# Editing a minibinder against a PadR-family regulator

The target is a PadR-family DNA-binding transcriptional regulator from Paenibacillaceae: MEFVILGLLLLRDLTQYEIKSILERKVSPFYSASLGSIQAALKKLESGGHADRQEVLQGGRRKLVYAISDEGKRRFLEWMKADVPLKQLDKEVTTRLFFLGLLAAEDRIRVVEAVIGTLEAGIRDFEAAGVAAGSVQVPADLTAIAKYQFKTLELGLHFHRSMLSWFQTLLREIKEEEEGLA

The starting binder has 94 residues: SEAEELLVELQEAFLAYVKRMDKKIDAVIEKLSELEAEGDDSEEMAALKKELDELLAEYKAKWKKALKVYAAILEAKENGGTGDAEELLAEFKN

Predicted structure:
Amino acid sequence: MEFVILGLLLLRDLTQYEIKSILERKVSPFYSASLGSIQAALKKLESGGHADRQEVLQGGRRKLVYAISDEGKRRFLEWMKADVPLKQLDKEVTTRLFFLGLLAAEDRIRVVEAVIGTLEAGIRDFEAAGVAAGSVQVPADLTAIAKYQFKTLELGLHFHRSMLSWFQTLLREIKEEEEGLA
Amino acid sequence: SEAEELLVELQEAFLAYVKRMDKKIDAVIEKLSELEAEGDDSEEMAALKKELDELLAEYKAKWKKALKVYAAILEAKENGGTGDAEELLAEFKN
């Protein structure tokens, strides 16, 4: 939550209601974010010095907006370039992709390469698990159970390979754009 | 092609819907922001927060319907017909 909010605030200053609306309409229409969870994340960002709450006057009316601080910008950019954790991979990858345009081209390459590295590591783990599982003899009365446990490994491998292929294509596109500018 | 015409029609209908909903949602957000800045914690504030949740839920439901229509149009294109696509698009526009 905190890093998605930092990314939005890097684009412009926002009220908590605008943050909720953007999260649910533009970042992910399948996403649901309560105002309470947004308020809790904004409080953490304020106390950490990563965002500032400001009262602004617009059309004679006061409103409370949040603005990213210089430290918040540095924290967000560091997080964008950090190693992508294998846990919650879909969330970690999707958020970085959504905000990739905030980075310079060389930093986009770095982020996409980190995603690819994590996916390659995940594929190696699924392949190793598949080899280990294939060496296990299955009692005849458990063949159906074992079948769908193996299908779970196959599904995981399929997702990682599909994402890997997609991001490898994206990396080529980014590099071609860099070469066209050179 | 007939599928391409349906895709354009879907896009136009969905964009018109989004424009209307954006206007409604932005109006609620503006009023919430004004009341918050005044330190208001009234029943009006609570009602507007509920209205915001309801509008966003409606938007998400409409987006899911748009995806369903889009998928039906693509399926019809692959099968050389319209299938359920025209009916689903008509329902979407209502």
């Amino acid at each position: 939550m905190e890093f998605v909010i930092l990314g939005l605030l890097l684009l412009r200053d926002l009220t908590q209601y605008e943050i909720k609306s953007i999260l649910e309409r533009k970042v992910s229409p399948f996403y649901s974010a309560s105002l309470g969870s947004i308020q809790a994340a904004l409080k953490k960002l304020e106390s950490g010095g990563h965002a500032d709450r400001q009262e602004v006057l617009q059309g004679g009316r006061r409103k409370l907006v949040y603005a990213i601080s210089d430290e918040g910008k540095r924290r967000f950019l560091e997080w964008m370039k950090a190693d992508v954790p294998l846990k919650q991979l879909d969330k970690e990858v999707t958020t970085r992709l959504f905000f990739l345009g905030l980075l310079a081209a060389e930093d986009r390459i770095r982020v996409v390469e980190a995603v690819i590295g994590t996916l390659e590591a995940g594929i190696r783990d699924f392949e190793a698990a598949g080899v280990a599982a294939g060496s296990v003899q299955v009692p005849a009365d458990l063949t159906a159970i074992a079948k769908y446990q193996f299908k779970t490994l196959e599904l995981g491998l399929h997702f990682h390979r599909s994402m890997l292929s997609w991001f490898q294509t994206l990396l080529r596109e980014i590099k071609e754009e860099e070469e066209g500018l050179a | 092609s007939e599928a391409e015409e349906l895709l354009v029609e879907l896009q136009e209908a969905f964009l018109a819907y989004v424009k209307r909903m954006d206007k409604k949602i932005d109006a609620v957000i503006e009023k919430l922001s004004e009341l918050e800045a005044e330190g208001d914690d009234s029943e009006e504030m609570a009602a507007l927060k509920k209205e915001l949740d309801e509008l966003l839920a409606e938007y998400k439901a409409k987006w899911k319907k748009a995806l369903k229509v889009y998928a039906a149009i693509l399926e019809a294109k692959e099968n050389g017909g319209t299938g359920d696509a025209e009916e689903l698009l008509a329902e979407f526009k209502n």

The site spans a target helix bearing Tyr17, Lys20, Glu24 and Arg25, a loop containing Pro29 and Phe30, and a strand from Arg61 to Leu64. The binder meets it with helices 1 and 2. All structures and binding effects here are computational judgments, not measurements. Edits always name binder residues.

## Round 1

Q: Binder Asp22 forms a salt bridge with target Arg25, and binder Leu56 rests against target Lys20, Glu24 and Arg25. What does Asp22Glu/Leu56Met do?

A: It is predicted to diminish binding and is dropped. Glu22 keeps the bridge and Met56 trades target Lys20 for Ser21, but binder Ile25 and Asp26 lose target Arg25. The longer side chains may displace that arginine.

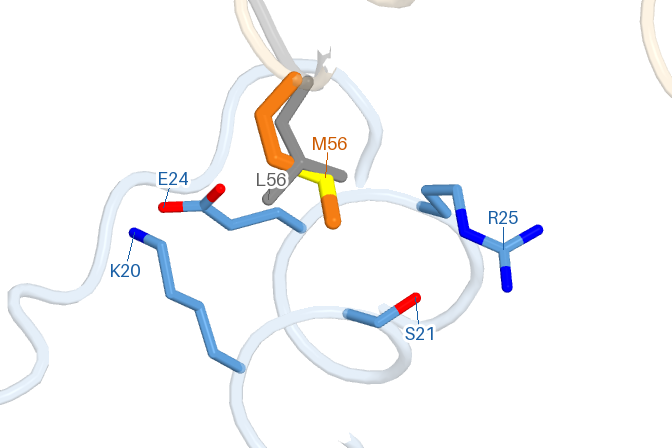
Leu56Met, with the old side chain gray, the new one orange, and target Lys20, Ser21, Glu24 and Arg25 blue. Only one of the repeated predictions is pictured each time, with dashes for its possible hydrogen bonds; only those that persist from model to model count as bonds in the text.

## Round 2

Q: On binder helix 2, Leu52 touches target Tyr17 and Lys20, while Tyr59 meets target Arg25. How does Leu52Ile/Tyr59Arg fare?

A: The variant is predicted to bind more weakly. Ile52 only grazes target Lys20, and Arg59 stays against target Arg25. Looser packing or neighboring positive charges could be responsible.

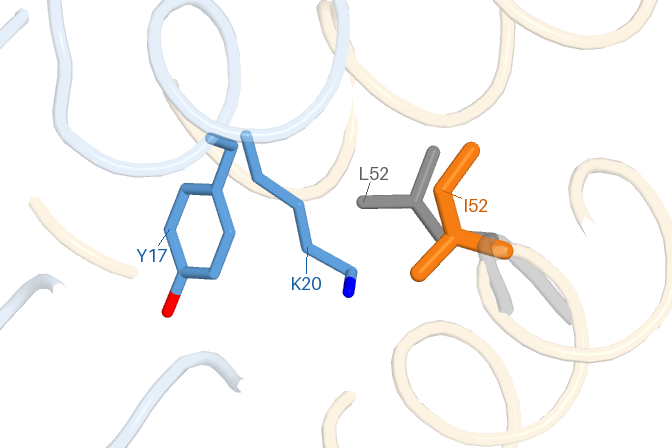
Leu52Ile beside target Tyr17 and Lys20.

## Round 3

Q: Binder Ile25 touches target Arg25, binder Glu36 hydrogen-bonds to target Gln16, and binder Lys60 pairs with target Glu24. What follows from Ile25Gln/Glu36Met/Lys60Asn?

A: The predicted effect is strongly negative. No reliable placement of the binder emerges, so the loss cannot be traced to any one contact.

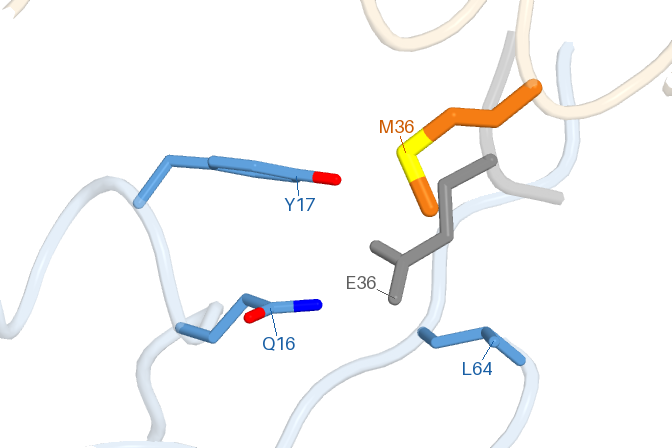
Glu36Met, overlaid on the earlier pose, with target Gln16, Tyr17 and Leu64.

## Round 4

Q: Binder Glu34 lies against target Arg61, and binder Asp53 forms a salt bridge with target Lys20. What about Glu34Gln/Asp53Tyr?

A: The pair is predicted to destabilize the complex. Gln34 keeps its contact, while Tyr53 touches target Lys20 and Leu35 and hydrogen-bonds to the latter's backbone. These gains may not repay the lost charge pair.

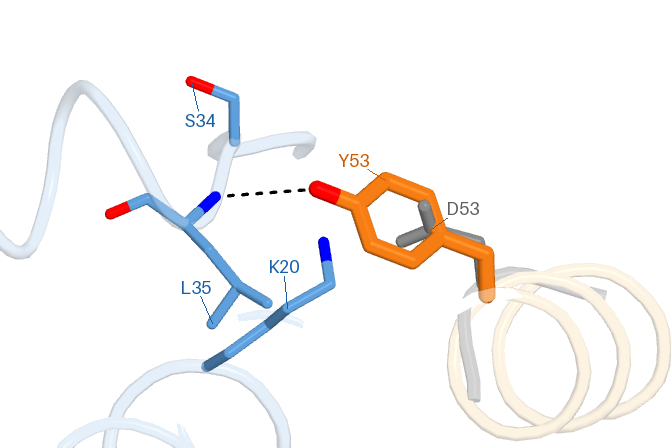
Asp53Tyr with target Lys20, Ser34 and Leu35.

## Round 5

Q: Binder Asp22, Leu52 and Leu67 contact target Arg25, Tyr17 and Phe30, respectively. What does Asp22Gln/Leu52Glu/Leu67Trp do?

A: It is predicted to diminish binding sharply, leaving the arrangement uncertain. Burying a charge at position 52 is one possible cost, alongside a lost salt bridge and a bulkier residue 67.

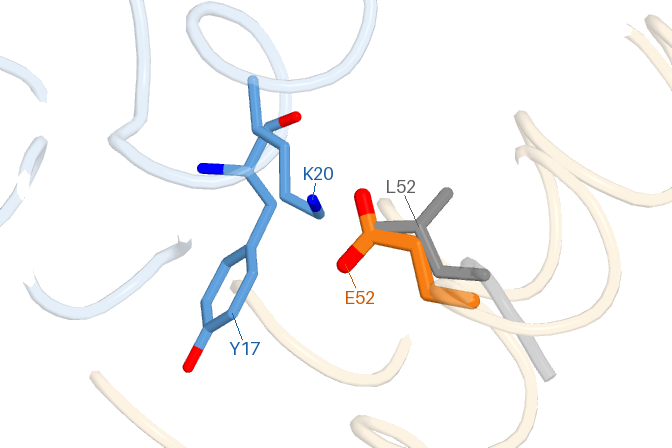
Leu52Glu near target Tyr17 and Lys20.

## Round 6

Q: Binder Leu52 sits against target Tyr17 and Lys20, and binder Leu67 against target Phe30. How does Leu52Phe/Leu67Phe compare?

A: Predicted binding is about the same, so the start remains the best design so far. Phe52 keeps both partners and adds target Ser21, while Phe67 makes no lasting contact. Both edits may be tolerated, or their effects may cancel.

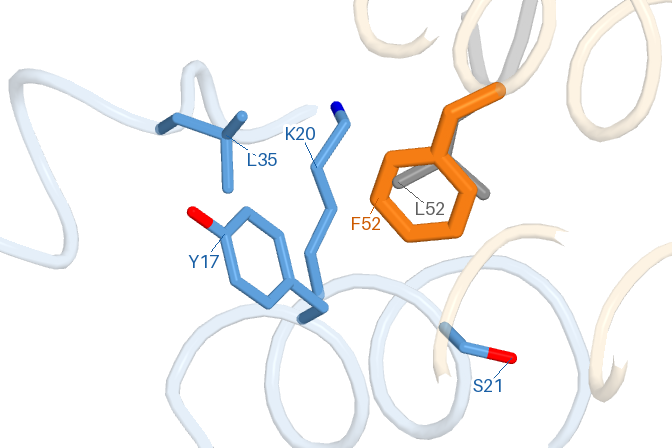
Leu52Phe among target Tyr17, Lys20, Ser21 and Leu35.

## Round 7

Q: Binder Ala37 nestles against target Arg62 and Lys63, and binder Leu52 against target Tyr17 and Lys20. What happens with Ala37Ile/Leu52Lys?

A: The variant is predicted to bind far more weakly and has no dependable pose. Branched isoleucine may crowd the strand, and the new lysine may repel target Lys20.

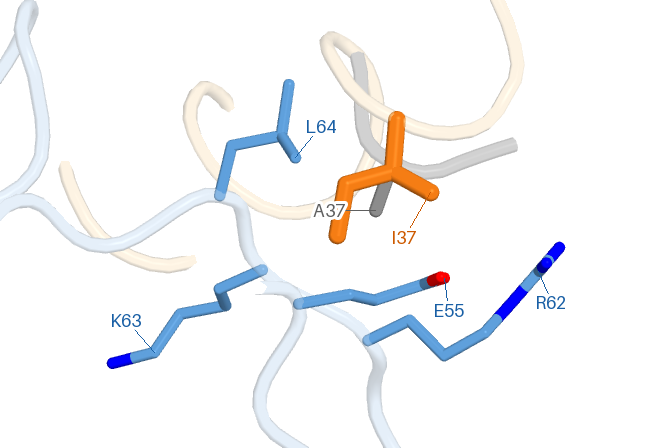
Ala37Ile with target Glu55, Arg62, Lys63 and Leu64.

## Round 8

Q: Along binder helix 1, Asp26 pairs with target Arg25, Leu32 touches target Tyr17, and Ala37 meets the target strand. What does Asp26Ser/Leu32Met/Ala37Asp bring?

A: It is predicted to destabilize the complex greatly, and the new contacts cannot be established. Serine cannot form the salt bridge, and either other edit could disturb close packing.

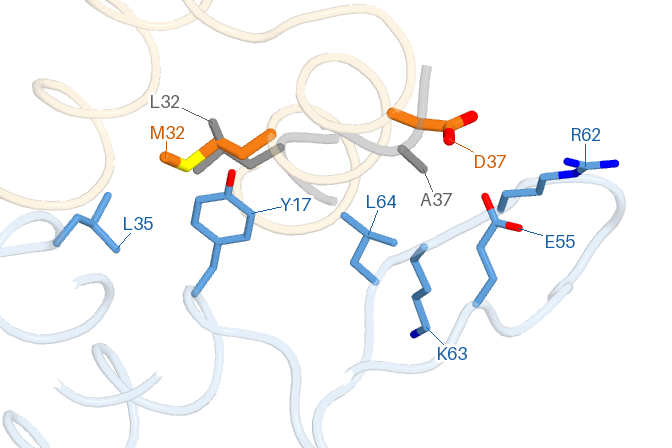
Leu32Met/Ala37Asp with target Tyr17, Leu35, Arg62 and Lys63.

## Round 9

Q: Binder Asp22 and Leu56 both contact target Arg25, with the leucine also covering target Lys20 and Glu24. How does Asp22Glu/Leu56Ala fare?

A: Much weaker binding is predicted, without a convincing docked position. Round 1 shares Asp22Glu and suffers less, suggesting that alanine is too small for position 56.

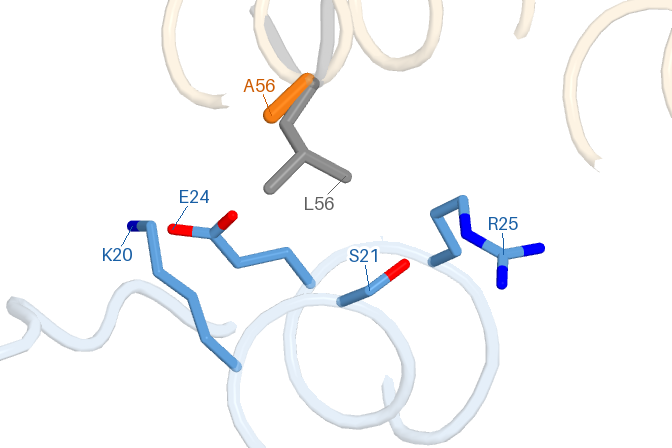
Leu56Ala facing target Lys20, Ser21, Glu24 and Arg25.

## Round 10

Q: Ser33 on binder helix 1 only brushes target Thr15, Tyr17, Arg62 and Lys63, while Met45 on helix 2 grazes target Tyr17. What does Ser33Asn/Met45Val do?

A: It is predicted to boost binding, and both edits carry forward. Asn33 hydrogen-bonds to target Thr15 and Glu18 and touches target Lys63; Val45 has no persistent contact. The amide's longer reach plausibly suits this polar patch, though neither edit is tested alone.

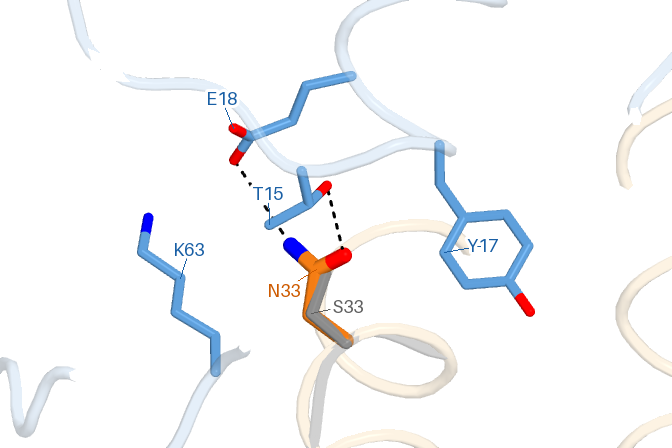
Ser33Asn, with the old binder overlaid on the new pose, near target Thr15, Tyr17, Glu18 and Lys63.

## Round 11

Q: Binder Leu56 lies along the target helix, while binder Lys60 engages target Glu24, Pro29 and the Tyr31 backbone. What about Leu56Ile/Lys60Val?

A: Against the new best design so far, the predicted effect is negative. Ile56 keeps most of its packing, but Val60 scarcely reaches target Glu24. Losing lysine's salt bridge and backbone hydrogen bond probably contributes.

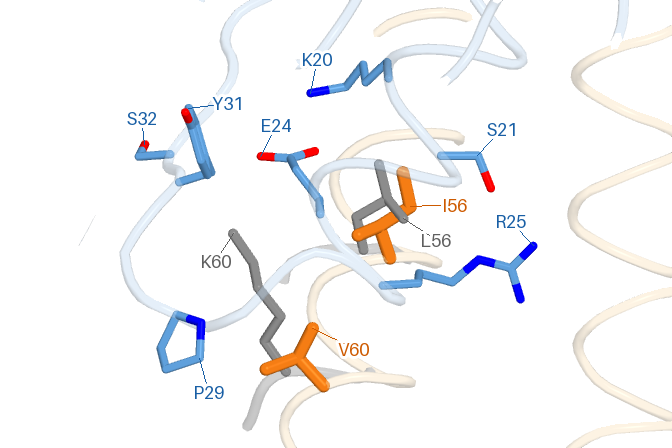
Leu56Ile/Lys60Val with target Lys20, Glu24, Arg25, Pro29 and Tyr31.

## Round 12

Q: Binder Glu36 contacts target Gln16, Tyr17 and Leu64, and binder Asp53 pairs with target Lys20. What follows from Glu36Lys/Asp53Leu?

A: The edits are predicted to diminish binding severely, and no trustworthy complex emerges. Removing two acids and adding a lysine probably suits this largely basic surface poorly.

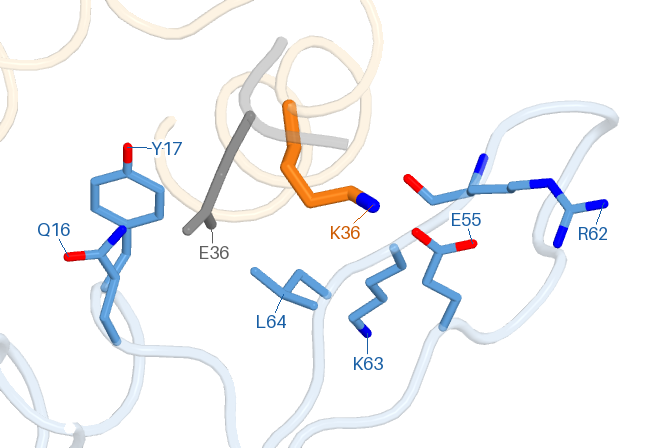
Glu36Lys near target Gln16, Tyr17, Arg62, Lys63 and Leu64.

## Round 13

Q: Binder Leu32 touches target Tyr17, and binder Leu67 now meets target Phe30 and Ala128. How does Leu32Ile/Leu67Phe compare?

A: It is predicted to bind far more weakly, with its placement unresolved. Leu67Phe appears without net harm in round 6, so suspicion falls on isoleucine's branching beside target Tyr17, although the backgrounds differ.

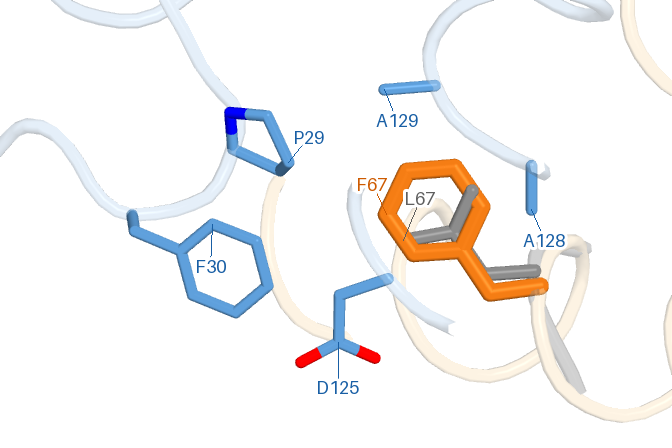
Leu67Phe, overlaid on the earlier pose, with target Pro29, Phe30 and Ala128.

## Round 14

Q: On binder helix 2, Lys49 rests against target Tyr17 and Leu35, and Lys64 against target Pro29 and Phe30. Glu87, on binder helix 3, has no lasting contact. What does Lys49Glu/Lys64Arg/Glu87Arg do?

A: The variant is predicted to bind more tightly and becomes the best design so far. Glu49 hydrogen-bonds to target Tyr17 and Arg64 to the backbone of target Pro29, while Arg87 stays unengaged. Adding hydrogen bonds while preserving packing may explain the gain, but no edit is isolated.

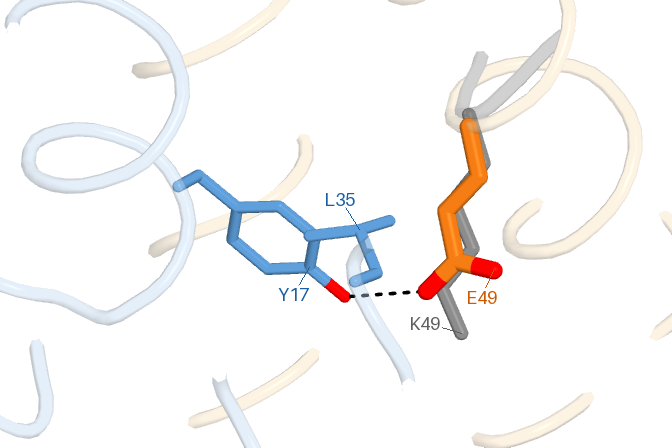
Lys49Glu beside target Tyr17 and Leu35.

## Round 15

Q: Binder Lys60 forms a salt bridge with target Glu24, and binder Trp63 spans target Arg25, Lys26, Ser28 and Pro29. What happens with Lys60Gln/Trp63Gln?

A: The predicted effect is negative. Gln60 hydrogen-bonds to the target backbone at Glu24, Ser28 and Tyr31, and Gln63 does so at Arg25. These bonds apparently cannot replace the charge pair and broad aromatic surface.

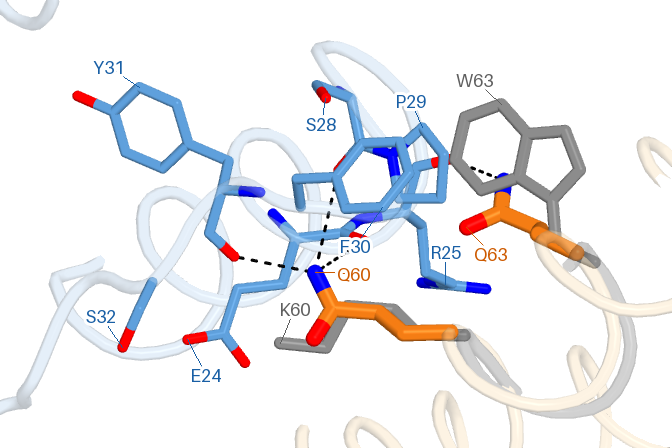
Lys60Gln/Trp63Gln with target Glu24, Arg25, Ser28, Pro29 and Tyr31.

## Round 16

Q: Binder Glu30 pairs with target Arg61, and binder Glu49 hydrogen-bonds to target Tyr17. How does Glu30His/Glu49Asp fare?

A: It is predicted to destabilize the complex substantially and is dropped. His30 has no regular partner, and Asp49 only skims target Tyr17 and Leu35. The missing salt bridge and aspartate's shorter reach may both matter.

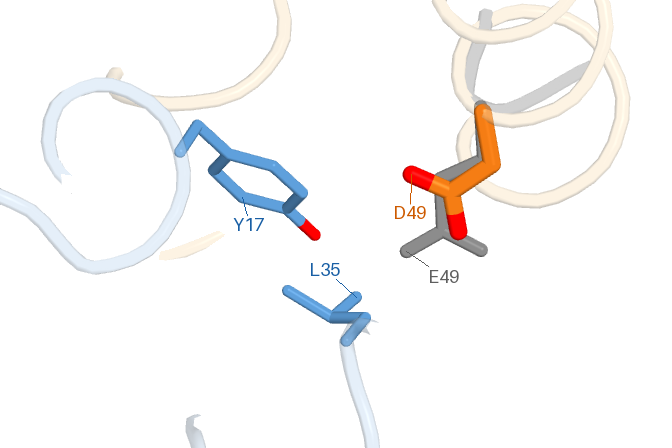
Glu49Asp, with the old binder overlaid on the new pose, beside target Tyr17 and Leu35.

## What the predictions favor

The overall best design carries Ser33Asn/Met45Val/Lys49Glu/Lys64Arg/Glu87Arg and is predicted to bind far more tightly than the start: SEAEELLVELQEAFLAYVKRMDKKIDAVIEKLNELEAEGDDSEEVAALEKELDELLAEYKAKWRKALKVYAAILEAKENGGTGDAERLLAEFKN

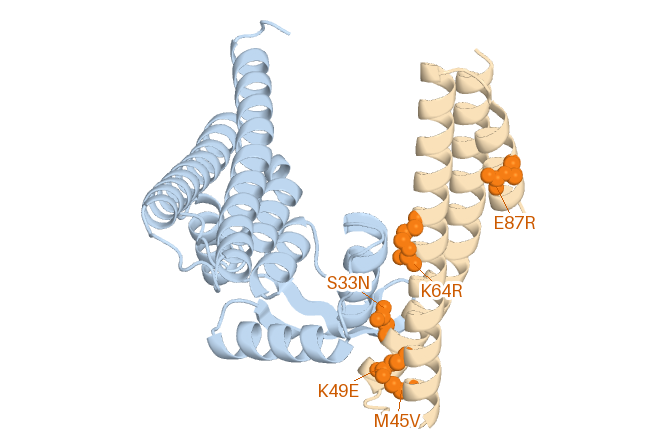
The final complex, with the target pale blue, the binder pale orange and the changed side chains as orange spheres.

Because edits come in groups, preferences at single positions are inferences. The predictions favor acids facing the target's basic residues: binder Asp22 and Asp26 at target Arg25, binder Glu30 and Glu34 at target Arg61, and binder Asp53 at target Lys20. Binder Lys60 supplies the opposite charge for target Glu24.

They also favor polar side chains long enough to hydrogen-bond, with binder Asn33, Glu36, Glu49 and Arg64 reaching target Thr15, Gln16, Tyr17 and the Pro29 backbone, respectively. For packing, they favor binder Ile29 and Leu32 on target Tyr17, binder Ile25, Leu56 and Tyr59 around target Arg25, small Ala37 against the target strand, and broad Trp63 against the target loop.

The changes to avoid, by these predictions, are giving up salt bridges, shortening binder residues 49 or 56, placing a charge at 52, enlarging 37 and reshaping the leucine at 32.